Biochemist: The target is a PTS EIIA type-2 domain-containing protein from bacteria, and its sequence is MKIDEILKKESVIPDLAGKNKPEVIKEMAQCLKKNNIIKNDQALFETLMEREKLGSTGIGENVAIPHGKSDEVTKIITVFARSLNGVDFESLDQKPVHFVCMVIAPAHSTGQHLKVLARISRLFKNQGLREGVLKSENSDAIYSILLEEDSKFI
The binder is a nanobody, numbered straight along its chain, and it starts as QVQLQESGGGLVQAGGSLRLSCAASGRTYSVDKYGWFRQAPGTEREFVAAIYPSVDYTYYADSVKGRFTISIDKAKNTVYLQMNSLKPEDTAVYYCAAKDVNDLRPIFQYWGQGTQVTVSS

In silico complex, binder last:
């Protein structure tokens, strides 16, 4: 499943205001409400934070992939966000997170989101991509770089 | 620097209640998380509860969930731990802790001196 199928341009946050894990997750859930993708951003925030309690989704390499299920979506959707200064996401490598990709799956999905998580992880192993995202001027530039790099994979 | 001072400890009967206070002073505007920890004699310090004030998000150790409530009075920079249904196992020195938002490590940088809680059967 390619990134352009699950990430809308309007769901790119170029400058996170949140300074820690709960603030970032709340800000990204609010993005989905602002874009009329979900109605209850508080419920989504709580679901995502409950998932984080099982183990941080800060997977290293400055990347976090918070994820959860919602009854409000019929297909997998994502939100991408950049933090220029970094965020304490409680990552296992104890390093700051600069790239957050939130993945929301339908309540009854049976693991298709795992392929999305793997694709995002693979994409962000590319240091050139990480540097390019950090240097991007705005959300449109970030979106274009993500799609361009993703186009190199089947 | 942030300074933390706990108060409100004491002796209480099992089943009773107690409220701890933690007064924070100094550069408190830079604190993004407060926590409570406890240490009984001969044991390691253990997590009890935490709060992120900006979003009022709280979480608890399993051993105290449903019995203890962390809260904050932001105007007073004072963190509370309401302890209900106390058990002898809750006997410990209780420490308040604070995390600076500018330190991106997932650790607490500031600690209080502690307040003793003793629960008698």
């Amino acid at each position: 499943m390619k990134i352009d199928e699950i990430l809308k341009k309007e769901s790119v946050i170029p400058d996170l205001a949140g300074k820690n894990k709960p603030e970032v997750i709340k800000e990204m859930a609010q993005c989905l409400k602002k874009n009329n993708i979900i109605k209850n951003d508080q419920a989504l925030f709580e679901t995502l934070m409950e998932r984080e309690k099982l183990g941080s989704t800060g997977i290293g390499e400055n990347v976090a992939i918070p994820h959860g299920k919602s009854d409000e979506v019929t297909k997998i959707i994502t939100v991408f966000a950049r933090s220029l200064n970094g965020v304490d996401f409680e990552s296992l490598d104890q390093k700051p997170v600069h790239f957050v990709c939130m993945v929301i799956a339908p309540a009854h999905s049976t693991g298709q989101h795992l392929k999305v998580l793997a694709r995002i992880s693979r994409l962000f192993k590319n240091q050139g991509l990480r540097e390019g995202v950090l240097k991007s001027e705005n959300s449109d530039a970030i979106y274009s770089i993500l799609l361009e790099e993703d186009s190199k994979f089947i | 620097q942030v300074q933390l001072q706990e108060s409100g400890g004491g002796l209480v009967q099992a089943g009773g209640s107690l409220r701890l206070s933690c007064a924070a002073s100094g550069r408190t505007y830079s604190v993004d998380k407060y926590g409570w920890f406890r240490q009984a004699p001969g044991t390691e310090r253990e997590f009890v509860a935490a709060i992120y004030p900006s979003v009022d998000y709280t979480y608890y150790a399993d051993s105290v969930k449903g019995r203890f409530t962390i809260s904050i009075d932001k105007a007073k920079n004072t963190v509370y731990l309401q302890m209900n249904s106390l058990k002898p196992e809750d006997t410990a020195v209780y420490y308040c802790a604070a995390k600076d938002v500018n330190d991106l490590r997932p650790i607490f940088q500031y600690w209080g001196q502690g307040t003793q809680v003793t629960v008698s059967s």
Structures and outcomes here are all computed; no experiment stands behind any statement about binding. The first substitution is Y57→E. Y57 sits in the binder's CDR2 and touches the target's P22, F45 and M49. Does the change cost us anything in predicted binding?

Structural biologist: Yes, a large predicted loss, so the starting design stays the best design so far. With E57 the model no longer places the binder confidently. The likely reason is that a charged side chain is a poor match for a greasy patch made of a proline, a phenylalanine and a methionine.

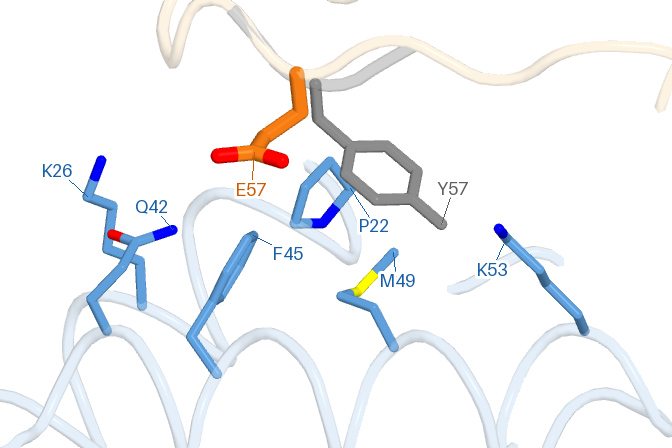
Close-up of Y57→E, with the old side chain in gray, the new one in orange and target residues including P22, F45 and M49 in blue. Throughout, dashed lines are the polar contacts of just the one model drawn; only those that persist from model to model count as bonds in the text.

Biochemist: Next is V101→S, in CDR3. V101 rests against the target's K19, in a loop. Is the substitution likely to strengthen binding?

Structural biologist: Yes, the prediction is a plain gain, and S101 is carried forward. Yet serine makes only slight contact with K19, less than valine did. A small polar side chain may sit more easily beside a charged lysine than a greasy one, but the contacts alone don't explain the gain.

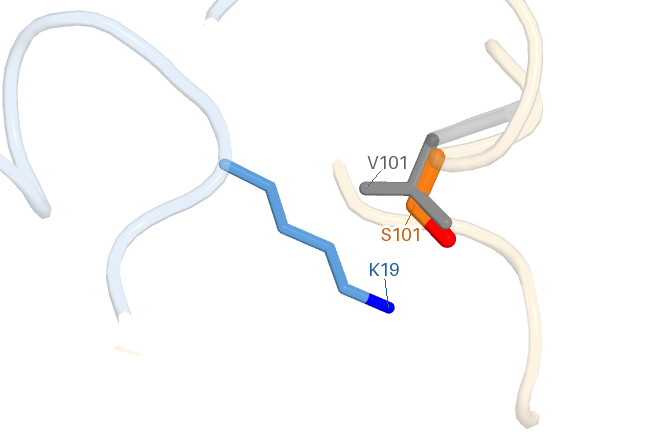
Close-up of V101→S beside the target's K19.

Biochemist: Further along CDR3, P106 lies against the target's E90 and Q94. The substitution is P106→K. Is predicted binding impaired by it?

Structural biologist: Yes, badly impaired, and P106 stays. The model finds no pose it trusts. That is surprising on charge alone, since a lysine could attract E90, and the contacts don't explain the loss.

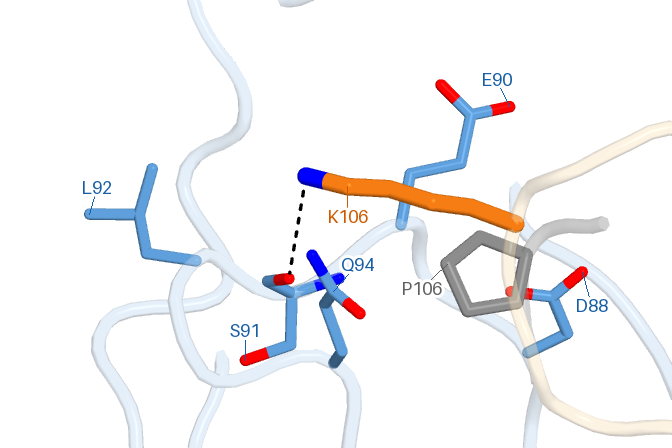
Close-up of P106→K, with target residues including D88, E90 and Q94.

Biochemist: At the same position, then, P106→L, again replacing a proline that touches E90 and Q94. Is it tolerated without loss of predicted affinity?

Structural biologist: No, much of the predicted affinity is lost, and the best design so far is unchanged. Once more the binder has no reliable placement. Leucine offers nothing polar to a glutamate and a glutamine, which probably counts against it.

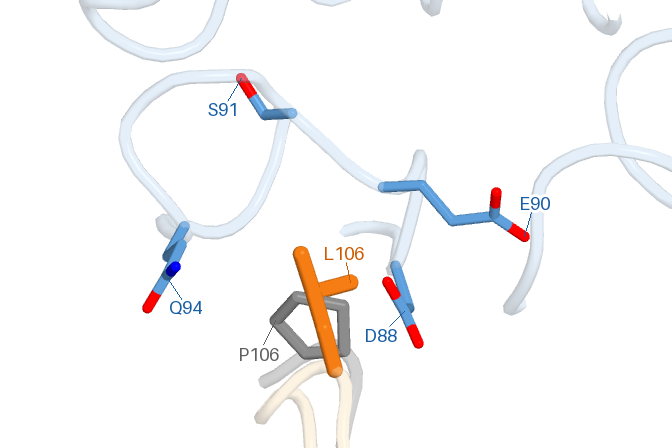
Close-up of P106→L, with target residues including D88, E90 and Q94.

Biochemist: Back to CDR2, where Y57 covers P22, F45 and M49. The substitution is Y57→L, which keeps the position greasy but removes the ring. Does it cost us anything in predicted binding?

Structural biologist: Yes, a large predicted loss, so Y57 stays. Confidence in the pose disappears, as it did with glutamate. Leucine is hydrophobic, so greasiness alone seems not to be enough here; the tyrosine's larger aromatic ring probably matters.

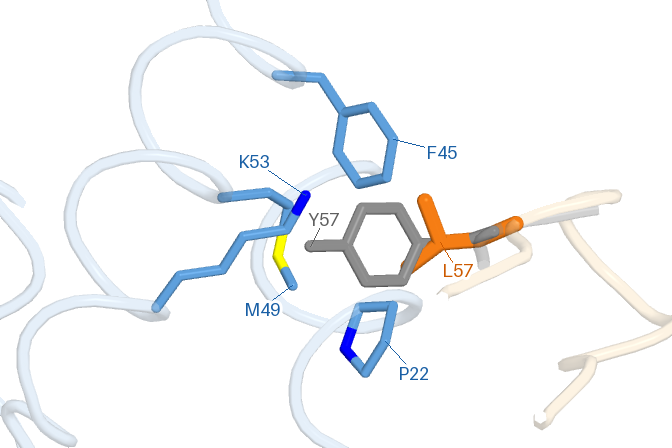
Close-up of Y57→L, with the target's P22, F45, M49 and K53.

Biochemist: L104 in CDR3 touches the target's G86, V87 and P96. The substitution is L104→W. Is it likely to strengthen binding?

Structural biologist: No, it is predicted to weaken it severely, and L104 is kept. The modelled complex is no longer dependable. Tryptophan is much bulkier than leucine, so it may simply be too large for this spot.

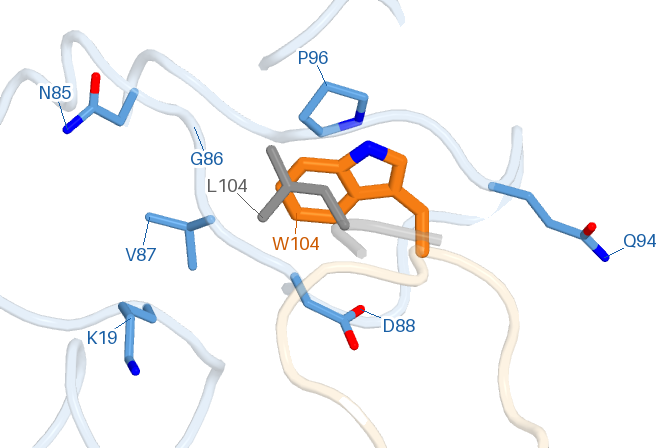
Close-up of L104→W, with target residues including G86, V87, D88 and P96.

Biochemist: P106 again, still against E90 and Q94, and this time P106→E. Is predicted binding impaired?

Structural biologist: Yes, heavily, and the proline remains. The model can't settle on a pose. A glutamate here would bring negative charge towards the target's E90, and that repulsion is a likely cause.

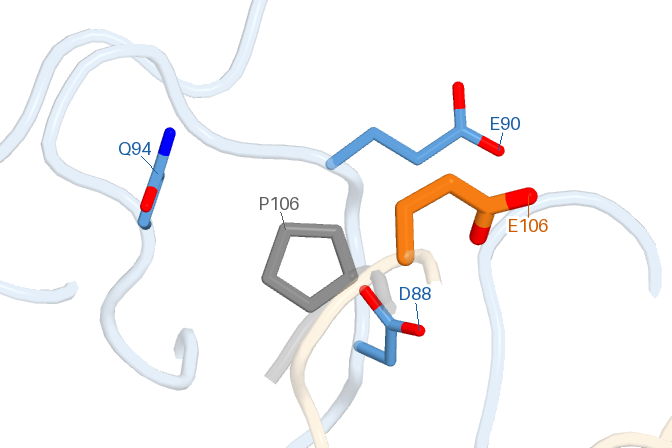
Close-up of P106→E, with the target's D88, E90 and Q94.

Biochemist: At 104, where leucine meets G86, V87 and P96, the substitution is L104→Y. Is it tolerated without loss of affinity?

Structural biologist: No, some affinity is predicted to be lost, though the pose survives, so L104 stays. Y104 touches V87, D88, K95 and P96 but gives up G86. Elsewhere, the binder's P106 loses E90, while D32 and S54 gain contact with N20 and E23; D32 also comes near D88, which carries the same charge. Tyrosine's polar hydroxyl may suit this partly greasy spot poorly.

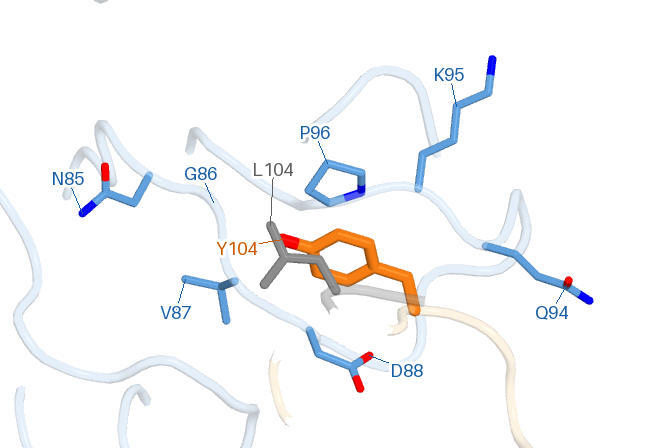
Close-up of L104→Y, with target residues including V87, D88, K95 and P96.

Biochemist: One more at 106, with proline still against E90 and Q94: P106→H. Does it cost us anything in predicted binding?

Structural biologist: No, predicted binding plainly improves, and H106 is carried forward with S101. The histidine hydrogen-bonds to the target's D88 and lies against D88 and E90, while the binder's L104 now reaches D88 too. A polar ring that can hydrogen-bond probably suits this acidic pair. Lysine's failure shows that a positive charge by itself doesn't do the job.

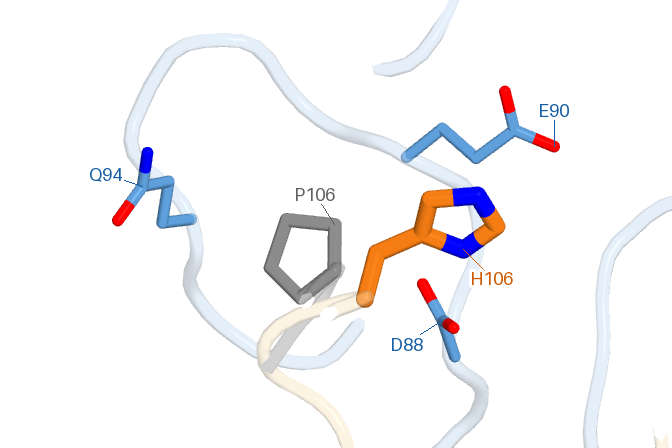
Close-up of P106→H, with the target's D88, E90 and Q94.

Biochemist: Returning to Y57 and its contacts with P22, F45 and M49, the substitution is Y57→N. Is it likely to strengthen binding?

Structural biologist: No, a severe weakening is predicted, and the best design so far stands. No trustworthy pose remains. Asparagine is small and polar, so it probably can't replace the ring against those hydrophobic residues.

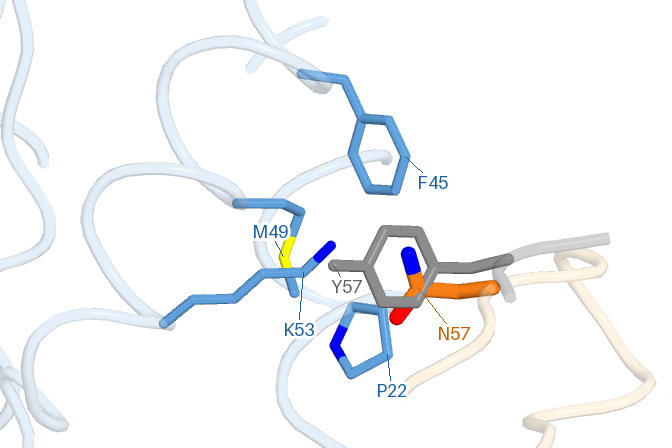
Close-up of Y57→N, with the target's P22, F45, M49 and K53.

Biochemist: And Y57→M, a long, flexible, greasy side chain facing the same three residues? Is predicted binding impaired?

Structural biologist: Yes, strongly impaired, so Y57 is retained. The placement is again unreliable. Like leucine, methionine is hydrophobic but has no ring, which supports the idea that this position needs an aromatic side chain.

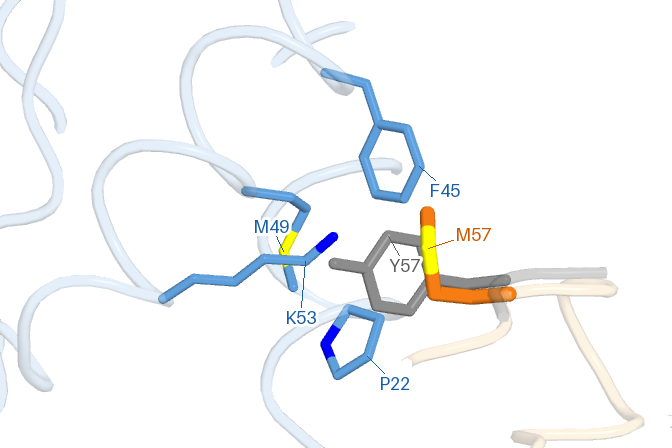
Close-up of Y57→M, with the target's P22, F45, M49 and K53.

Biochemist: Then Y57→S, which trims the side chain to something small that can no longer span P22, F45 and M49. Is that tolerated without loss of affinity?

Structural biologist: No, affinity is predicted to drop, though less drastically than with the other changes at 57. Y57 stays. The pose holds, but S57 touches only P22; contact with F45 and M49 is gone, and that lost surface is the likely cost.

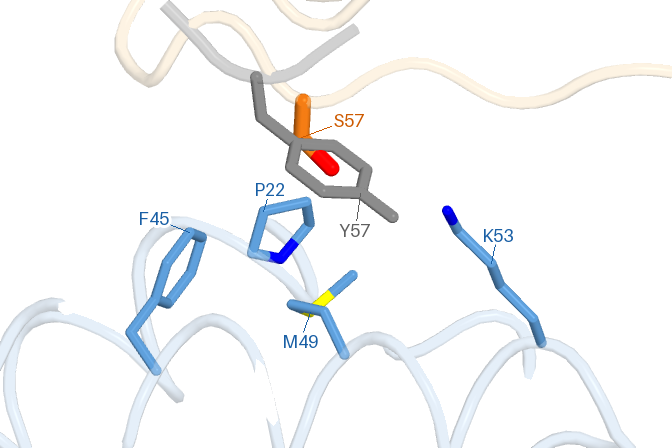
Close-up of Y57→S, with the target's P22, F45, M49 and K53.

Biochemist: Another CDR2 tyrosine, Y52, lies against the target's N20 and P22 and hydrogen-bonds to E90. The substitution is Y52→M. Does it cost us anything in predicted binding?

Structural biologist: Yes, a great deal, and Y52 is kept. The model loses its confident pose. Methionine has neither the ring nor the hydroxyl, so it probably can't replace both kinds of contact.

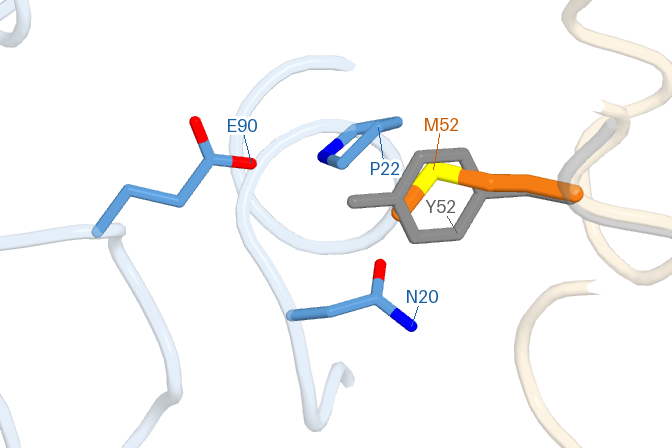
Close-up of Y52→M, with the target's N20, P22 and E90.

Biochemist: At 104, the leucine now touches G86, V87, D88 and P96. The substitution is L104→F. Is it likely to strengthen binding?

Structural biologist: Yes, a plain gain is predicted, and F104 joins S101 and H106. It keeps all four contacts and adds K95, although the binder's Y52 loses its hydrogen bond to E90. Phenylalanine probably helps by covering more surface than leucine, without tyrosine's hydroxyl or tryptophan's bulk.

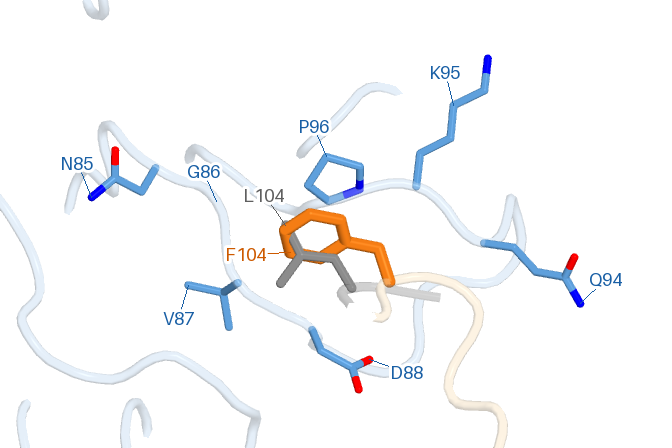
Close-up of L104→F, with target residues including G86, V87, D88, K95 and P96.

Biochemist: With that hydrogen bond gone, Y52 still rests on N20 and P22. The substitution is Y52→S. Is predicted binding impaired?

Structural biologist: Yes, severely, so the tyrosine stays. No dependable pose is left. Serine is far smaller, and losing the ring's contact surface is the likely reason.

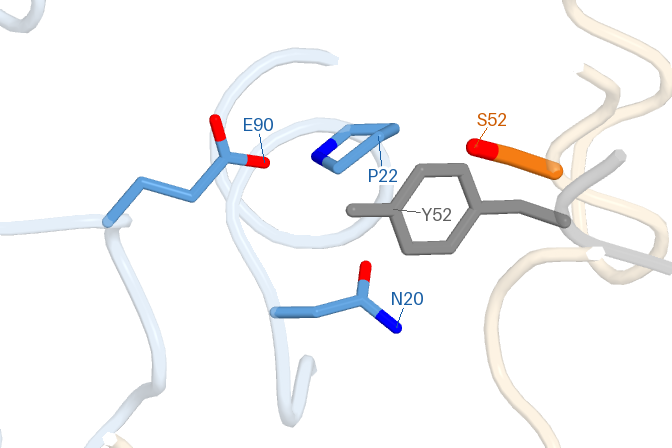
Close-up of Y52→S, with the target's N20, P22 and E90.

Biochemist: Y59, also in CDR2, has no steady contact with the target. The substitution is Y59→E. Is it tolerated without loss of affinity?

Structural biologist: Yes, and affinity is even predicted to improve, plainly, so E59 is carried forward. The contacts don't explain it: E59 comes near the target's E90, which has the same charge, and F104 loses K95.

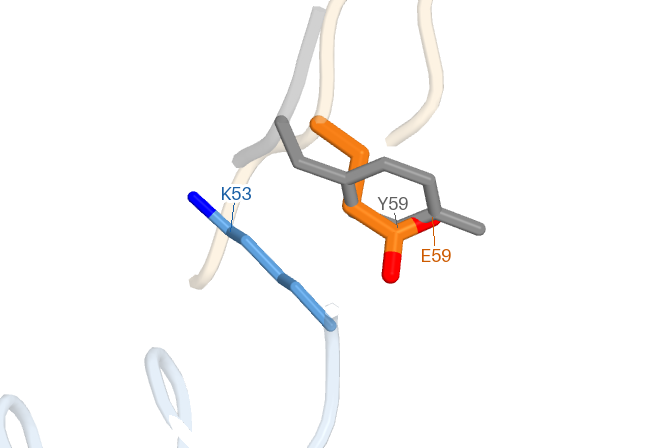
Close-up of Y59→E, with the target's K53.

Biochemist: So which design is the overall best?

Structural biologist: The one carrying V101→S + P106→H + L104→F + Y59→E, predicted to be far better than the start. Its sequence is QVQLQESGGGLVQAGGSLRLSCAASGRTYSVDKYGWFRQAPGTEREFVAAIYPSVDYTEYADSVKGRFTISIDKAKNTVYLQMNSLKPEDTAVYYCAAKDSNDFRHIFQYWGQGTQVTVSS

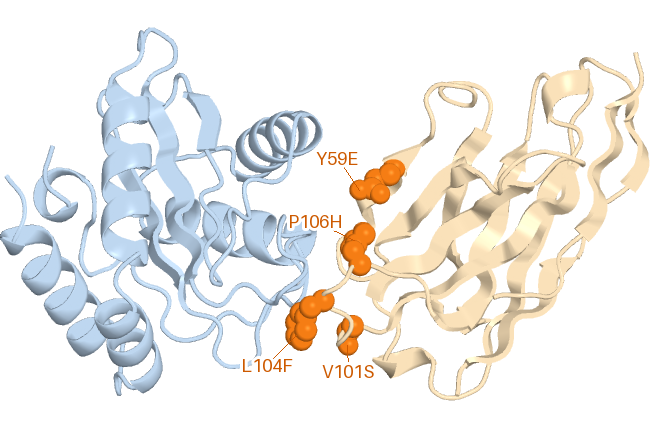
The whole final complex, with the target in pale blue, the binder in pale orange and the side chains that differ from the start as orange spheres.

Biochemist: What does this target want from a binder?

Structural biologist: The predictions favor tyrosine at 57, against P22, F45 and M49; charged, small polar and ringless greasy replacements all lose. They also favor tyrosine at 52, over N20 and P22, where methionine and serine both fail. At 104, beside G86, V87 and P96, phenylalanine does best. Tyrosine and tryptophan lose there, though they were tried before H106 was in place, so that comparison isn't perfectly clean. At 106, near D88 and E90, histidine is favored, while lysine, leucine and glutamate are to be avoided.

Serine at 101 and glutamate at 59 are also favored, but for reasons the contacts leave open. Some contacts were never tested by substitution: K99's salt bridge with D88, D32's hydrogen bond to N20, S54's to E23, and V55 against P22, E23 and K26. They persist in the final model, so keeping them is the cautious choice.